Side-chain swaps in a minibinder against a Bacillaceae thioredoxin

The starting design is a helical minibinder of 74 residues that lays its second and third helices against thioredoxin from Bacillaceae. Its structures and the effects described here are model-based predictions, none of them checked by experiment.

Target sequence: MIEFSTLDEIEQVIHSQPLVLVYISRENCSVCHALLPQVECILEDFKEVTGIFLSADKLPEAASRFEVLTAPAVLLYADGKEKWRGARFIQQMELRHQLTQWTNALK

Starting binder sequence: SDEEEMLRIFEEFISRLRRLVRELGFDDEELEDFLDEFERFMREQIPDLTREEFYEILGDFTQELEELFEELRQ

This is the structural model for those sequences.
Amino acid sequence: MIEFSTLDEIEQVIHSQPLVLVYISRENCSVCHALLPQVECILEDFKEVTGIFLSADKLPEAASRFEVLTAPAVLLYADGKEKWRGARFIQQMELRHQLTQWTNALK
Amino acid sequence: SDEEEMLRIFEEFISRLRRLVRELGFDDEELEDFLDEFERFMREQIPDLTREEFYEILGDFTQELEELFEELRQ
Repeated sequence: MIEFSTLDEIEQVIHSQPLVLVYISRENCSVCHALLPQVECILEDFKEVTGIFLSADKLPEAASRFEVLTAPAVLLYADGKEKWRGARFIQQMELRHQLTQWTNALK
Repeated sequence: SDEEEMLRIFEEFISRLRRLVRELGFDDEELEDFLDEFERFMREQIPDLTREEFYEILGDFTQELEELFEELRQ
């Protein structure tokens, strides 16, 4: 996944790419650290999806912009519009289901 | 195997938490949903966790619950 320095860069990717996954993490978050490599592994099966990583500690305005209350959070955008989100205890099977549905919807 | 041992430890952990919640009189649908969500997540994650990751997650979850219980007492 790609980490950007500003919200403006992230917004540009969200609106310019057909499918975008945003992974929102925090530094003091054991679930975030354990889940991150699994999300990266899943994305290898969905190369149509652009993955973005951000740390709410490094980019605090992200919590307000994305209306995220807890970490980790995974947001899925299609054509610049949020279609799905998971928060805190995200099941890999549900994430794969959503990625499958939305990659299929592109075709 | 480590996976089987972690699952056994987790089942004891979550069972104790559910009993504690009931004993404290927290008949709260939101809290039950929170515990259910955590349990499903952990059962899915345990095959991929190291023992260190497993205990870190349980520890953090315990701390979150302790903070929540303090809020509910107020």

The binder's Phe34, Glu37, Phe38, Phe41 and Phe61 gather around Phe89, in a target loop. Binder Glu44 and Glu64 meet polar groups on either side of it, while Ile57 and Asp60 sit against the target helix bearing Ser30 and Val31. Every swap is made in the binder, and each variant is compared with the parent sequence, the best design up to that point.

The first variant changes Tyr55 to Asp and Glu56 to Ala in the third helix. Tyr55 has no lasting target contact, and Glu56 only grazes target Ser30. Next to the parent sequence, this variant is predicted to bind better, and both swaps are carried forward. The new residues touch no more than the old, so the contacts do not explain the gain.

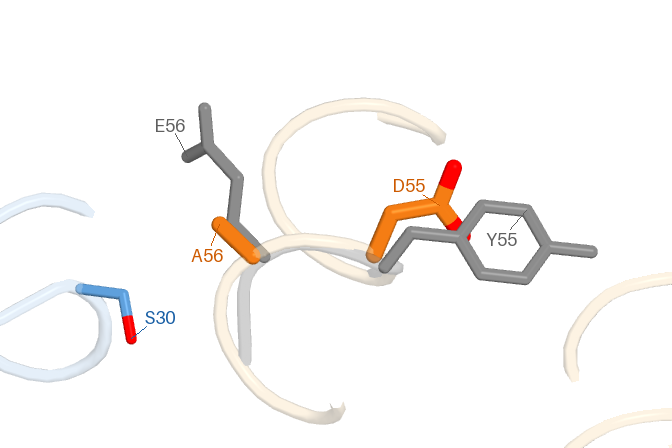
Tyr55 to Asp and Glu56 to Ala near target Ser30, with old side chains gray, new ones orange and target residues blue. Each close-up shows one of several predicted models, with close polar atoms joined by dashes; the text counts only contacts that most of the models share.

Asp60, which hydrogen-bonds to the side chain and backbone of target Ser30, is changed to His. After this swap, the binder is expected to show a large loss in affinity. No reliable pose emerges, and Asp stays. A compact carboxylate probably fits this end of the target helix in a way that a bulkier ring cannot.

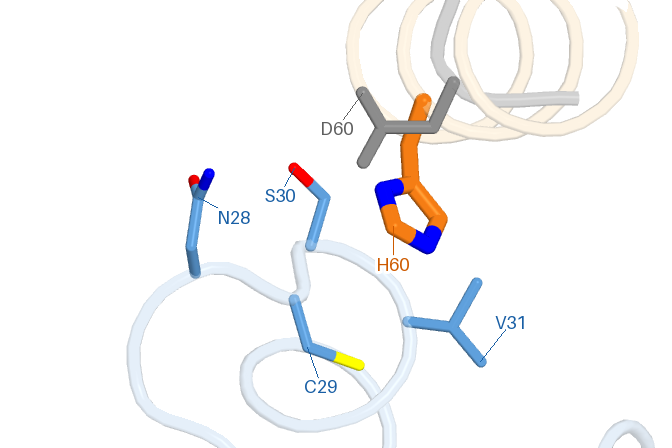
Asp60 to His, with target Asn28, Cys29, Ser30 and Val31.

Arg40 to Asp is paired with Ile57 to Gln. Arg40 brushes target Gln91, and Ile57 rests on target Ser30 and Val31. The pair appears to impair predicted binding and is dropped. Both positions keep their neighbors, but binder Asp48 leaves target Gln38. A polar amide may cover valine poorly, although the swaps cannot be judged separately.

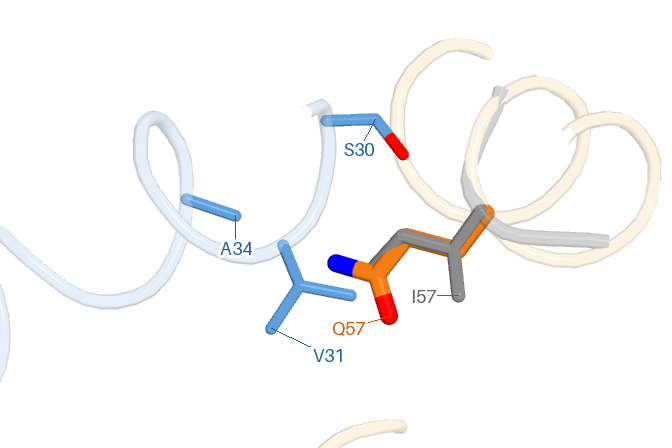
Ile57 to Gln, with target Ser30, Val31 and Ala34.

Glu64, salt-bridged to target Arg88, is shortened to Asp. With this swap, the modelled binder may well bind about as before, and Glu is retained. Asp64 makes no steady contact here, suggesting that the bridge contributes little.

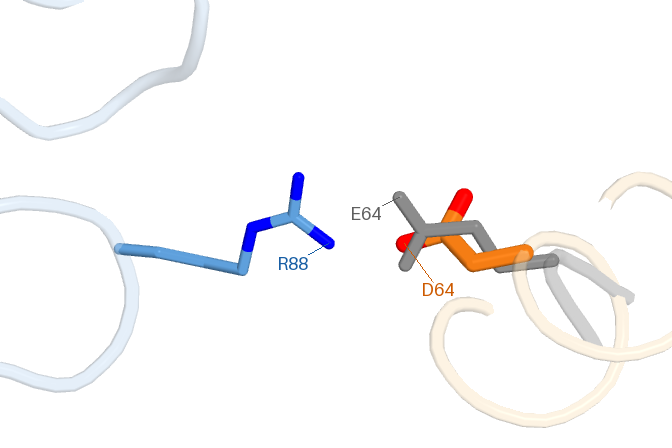
Glu64 to Asp, with target Arg88.

Glu44 to Gln neutralizes a residue that lies against target Gln91 and Gln92 and hydrogen-bonds to the backbone of Gln92 and Met93. Next to the parent sequence, the variant is predicted to bind worse and is set aside. Gln44 bonds only to target Gln91, and binder Asp48 loses target Gln38. A carboxylate is likely the better acceptor for those backbone NH groups.

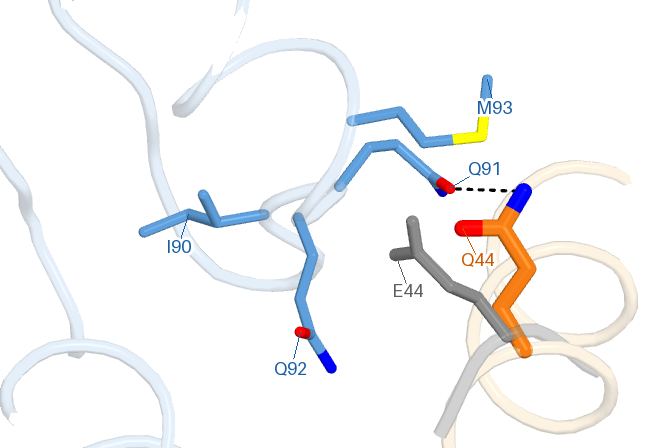
Glu44 to Gln, with target Ile90, Gln91, Gln92 and Met93.

Leu49, a loop residue scarcely touching target Ala34, becomes Phe. After this swap, the computed affinity falls, so Leu remains. The ring settles on Ala34, and binder Gln45 gains packing and a hydrogen bond with target Gln92. These added contacts leave the loss unexplained.

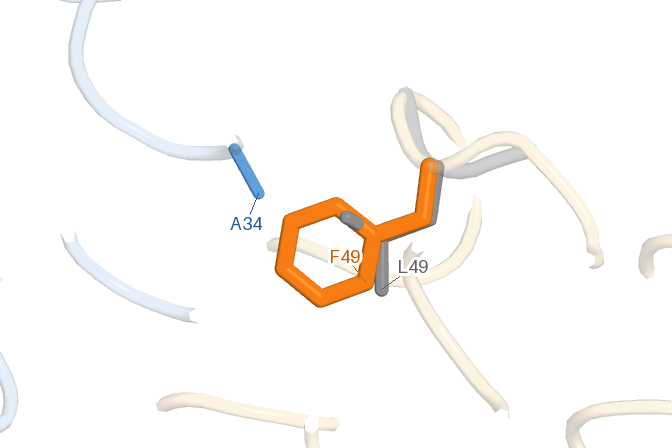
Leu49 to Phe, with target Ala34.

Phe38 to Met and Asp60 to Asn alter residues that meet target Phe89 and Ser30, respectively. Together they appear to impair predicted binding severely and are discarded. The complex has no dependable pose. Losing the charge at position 60 could suffice, as the His variant suggests, but the missing ring may also matter.

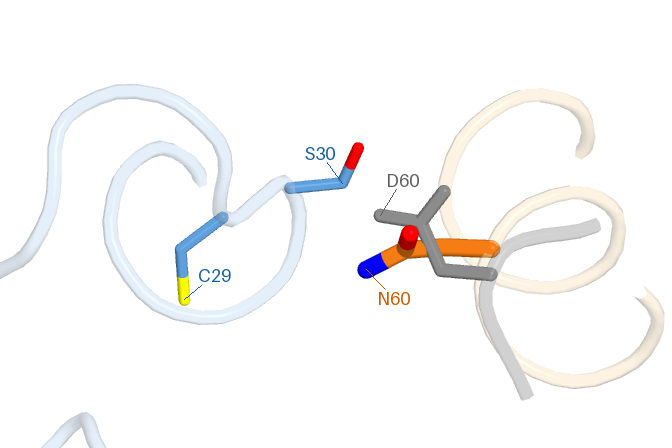
Asp60 to Asn, with target Cys29 and Ser30.

Phe38 to Tyr adds a hydroxyl to a ring lying against target Phe89. With this swap, the binder may well bind less avidly, the model suggests, and Phe stays. Tyr38 still meets Phe89, but binder Phe61 no longer does, and binder Asp48 loses target Gln38. The hydroxyl may disturb a closely fitted cluster.

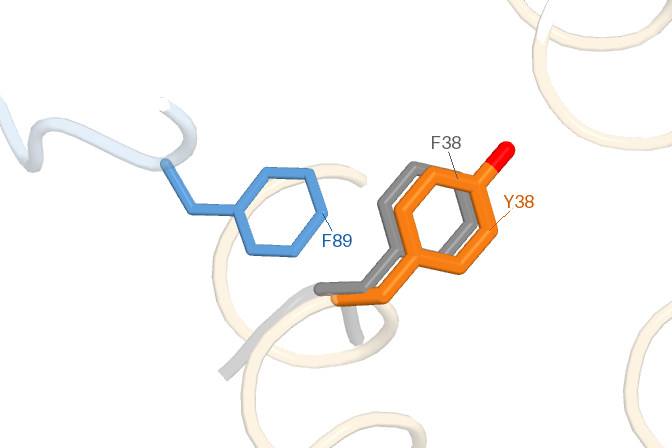
Phe38 to Tyr, with target Phe89.

Gln45, in the second helix, hydrogen-bonds to target Gln38 and is changed to Met. Next to the parent sequence, this variant is predicted to bind far better, and it becomes the new parent. Met45 lies across target Ala34, Leu35 and Gln38. Covering this largely nonpolar patch with a flexible, hydrophobic chain is probably worth more than the hydrogen bond it replaces.

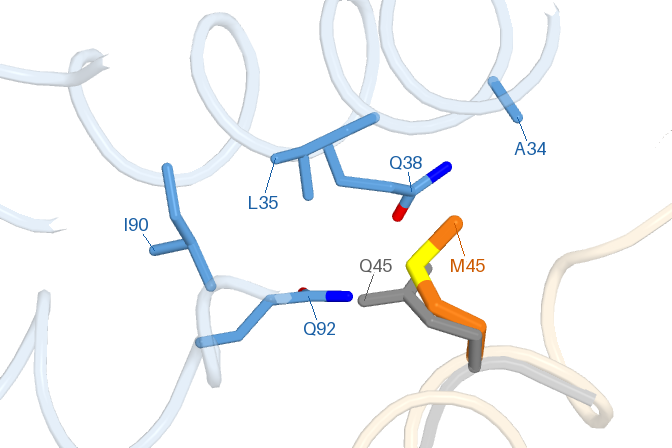
Gln45 to Met, with target Ala34, Leu35, Gln38, Ile90 and Gln92.

Phe38 to Arg is combined with Glu64 to Asp, at positions contacting target Phe89 and Arg88, respectively. After these swaps, the binder is expected to lose affinity, and neither is kept. Asp64 holds the salt bridge this time. Arg38 still touches Phe89 but brings positive charge near target Arg88, while binder Phe34 loses both residues and binder Ala56 loses a backbone hydrogen bond to target Ser30. Since Asp64 alone made little difference earlier, Arg38 is the likelier cause.

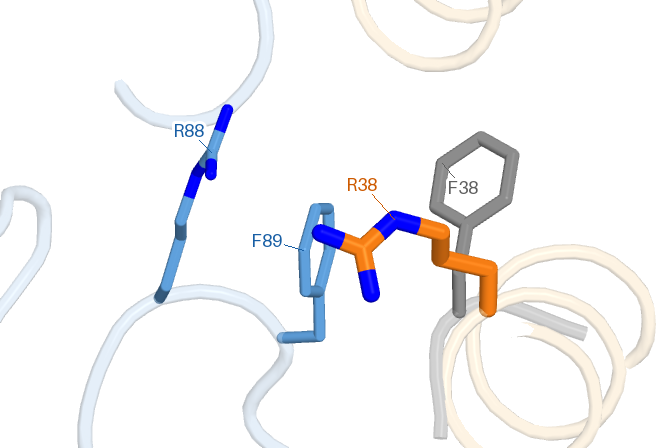
Phe38 to Arg, with target Arg88 and Phe89.

Phe41 to Ile accompanies Glu44 to Gln. Phe41 spans target Val31, Phe89 and Ile90, and Glu44 binds the target backbone just beyond. The pair appears to weaken predicted binding greatly and is dropped. No convincing pose is found. Gln44 alone cost less in an earlier parent, so the shorter, branched Ile probably adds to the damage.

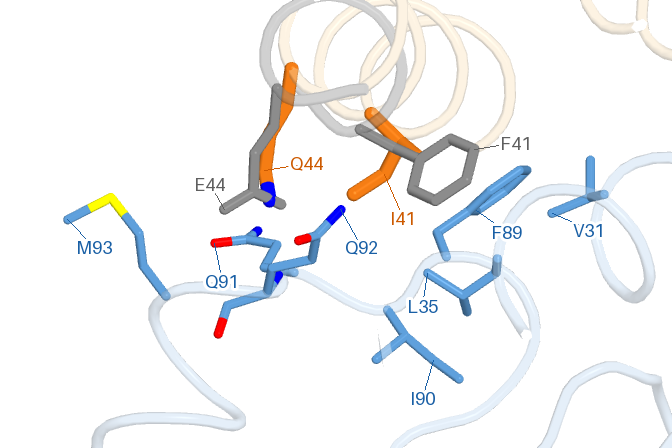
Phe41 to Ile and Glu44 to Gln, with target Val31, Leu35 and Phe89 through Met93.

Asp48 to Pro and Ala56 to Ile replace a residue resting on target Gln38 and one whose backbone bonds to target Ser30. With both, the modelled binder may well bind less avidly, and the parent stands. Pro48 still touches Gln38, but Ile56 only skims Ser30. Binder Phe41 loses target Ile90, and binder Asp60 loses the Ser30 backbone. Either proline's rigidity or isoleucine's bulk could shift the helices.

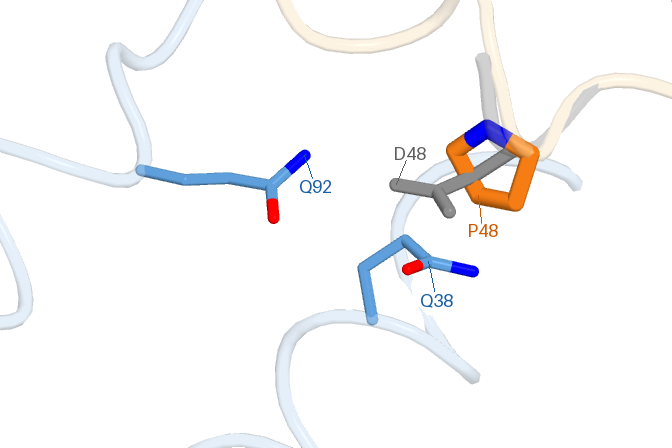
Asp48 to Pro, with target Gln38 and Gln92.

Phe41 to Tyr modifies the ring lying among target Val31, Phe89 and Ile90. Next to the parent sequence, the variant is predicted to bind far worse and is rejected. Tyr41 keeps the same partners, so lost contacts are not the explanation. Burying a hydroxyl among nonpolar side chains is a plausible cost.

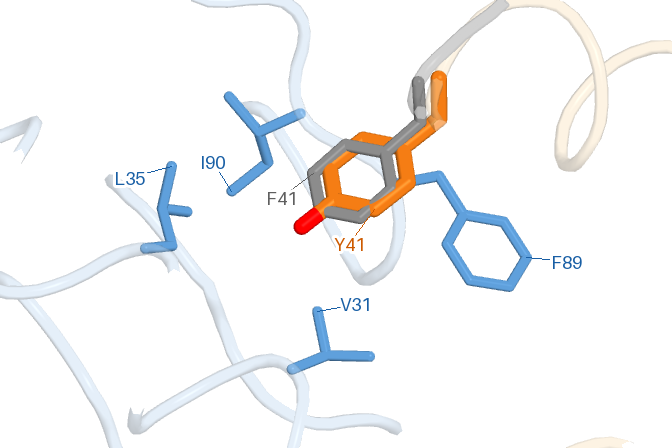
Phe41 to Tyr, with target Val31, Leu35, Phe89 and Ile90.

Phe38 to Val and Phe41 to Gln replace rings that both contact target Phe89. After these swaps, computed affinity drops sharply, and both rings are retained. The new residues still reach Phe89, but Gln41 misses target Val31 and Ile90. Binder Phe61 loses Phe89 and binder Ala56 its bond to target Ser30, although the backbone of binder Met45 now bonds to target Gln38. The hydrophobic center is probably left underfilled.

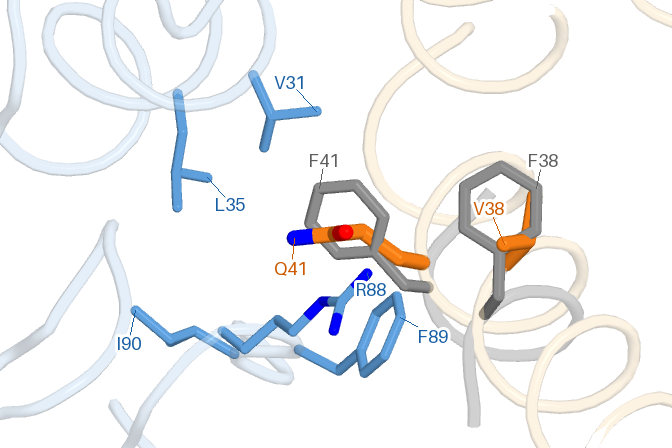
Phe38 to Val and Phe41 to Gln, with target Val31, Leu35, Arg88, Phe89 and Ile90.

Arg19, in the first helix and without steady target contact, becomes Gln. This appears to have essentially no effect on predicted binding, and Arg stays. Gln19 makes no contact either, consistent with a position away from the interface.

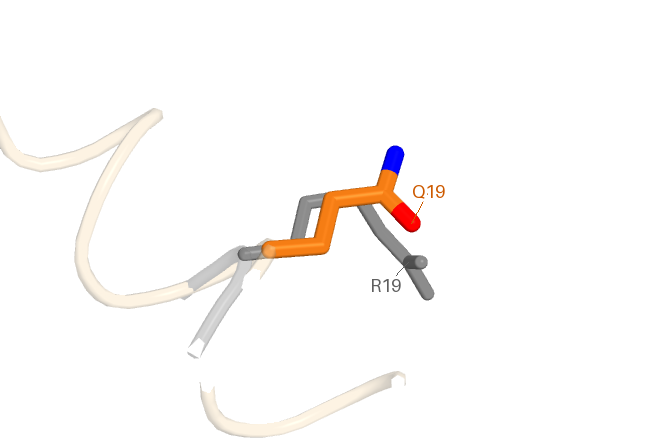
Arg19 to Gln, with no target residue near enough to draw.

Glu11 to Asn is paired with Phe34 to Leu. Glu11 lies off the interface, whereas Phe34 leans on target Arg88 and Phe89. With these swaps, the binder may well bind more avidly, by the model's estimate, and both are carried forward. Asn11 makes no contact and Leu34 touches only Phe89, while binder Ala56 and Asp60 lose backbone-mediated hydrogen bonds to target Ser30. The contacts do not account for the gain, and neither swap can be credited alone.

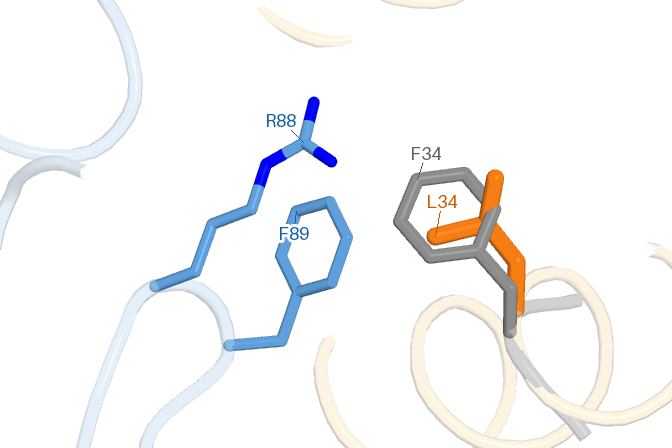
Phe34 to Leu, with target Arg88 and Phe89.

Phe38 to Trp and Asp48 to Asn change residues lying against target Phe89 and Gln38, respectively. Next to the parent sequence, the variant is predicted to bind worse and is not adopted. Both contacts persist, and binder Asp60 regains the backbone of target Ser30. Trp may be too large for the cluster, though Asn48 could also contribute.

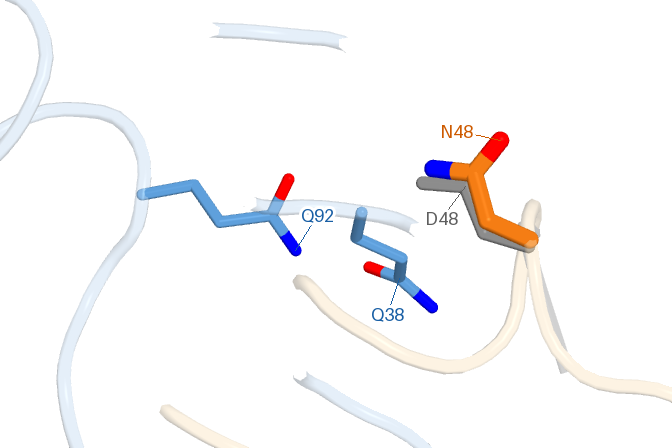
Asp48 to Asn, with target Gln38 and Gln92.

Phe41 to Leu joins Asp60 to Leu, replacing the ring on target Val31, Phe89 and Ile90 and the carboxylate bonded to target Ser30. After these swaps, the binder is expected to lose much of its affinity, and the parent is kept. No trustworthy pose results. Either change could be responsible, since the other replacements at both positions also fare badly.

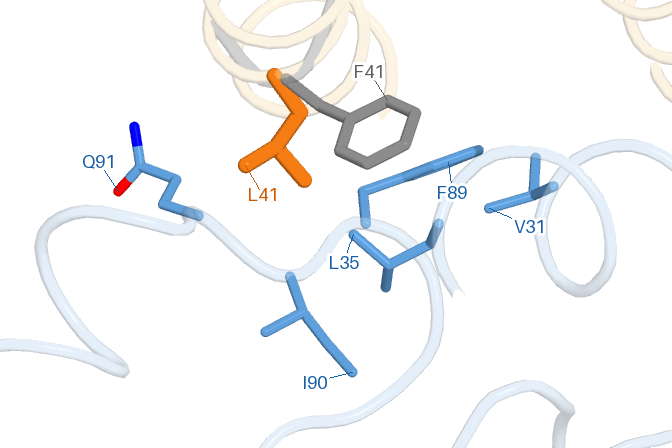
Phe41 to Leu, laid onto the parent's pose, with target Val31, Leu35, Phe89, Ile90 and Gln91.

The best design overall carries Glu11 to Asn, Phe34 to Leu, Gln45 to Met, Tyr55 to Asp and Glu56 to Ala. Its interface is modelled with confidence, and it is predicted to bind far better than the starting design.

Final binder sequence: SDEEEMLRIFNEFISRLRRLVRELGFDDEELEDLLDEFERFMREMIPDLTREEFDAILGDFTQELEELFEELRQ

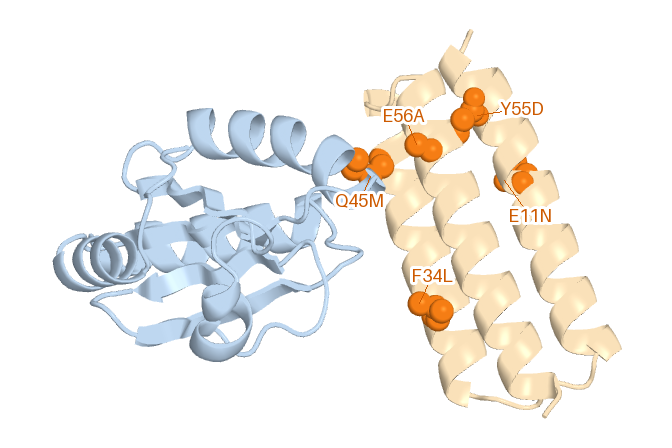
The final complex, with the target pale blue, the binder pale orange and side chains that differ from the start as orange spheres.

Against this target, the predictions favor a hydrophobic center with acidic anchors on either side. The center needs Phe at binder position 41, spanning target Val31, Phe89 and Ile90, and Phe at 38 against Phe89. Binder Phe61 and Leu34 complete that cluster, Ile57 covers target Val31, and Met45 extends the nonpolar contact over target Ala34 and Leu35. The favored anchors are binder Asp60 at target Ser30 and binder Glu44 at the backbone of target Gln92 and Met93, while the salt bridge from position 64 seems dispensable. The predictions argue against hydroxyls or changes of size at binder positions 38 and 41, positive charge beside target Arg88, loss of either anchoring carboxylate, and a bulky ring at binder position 49.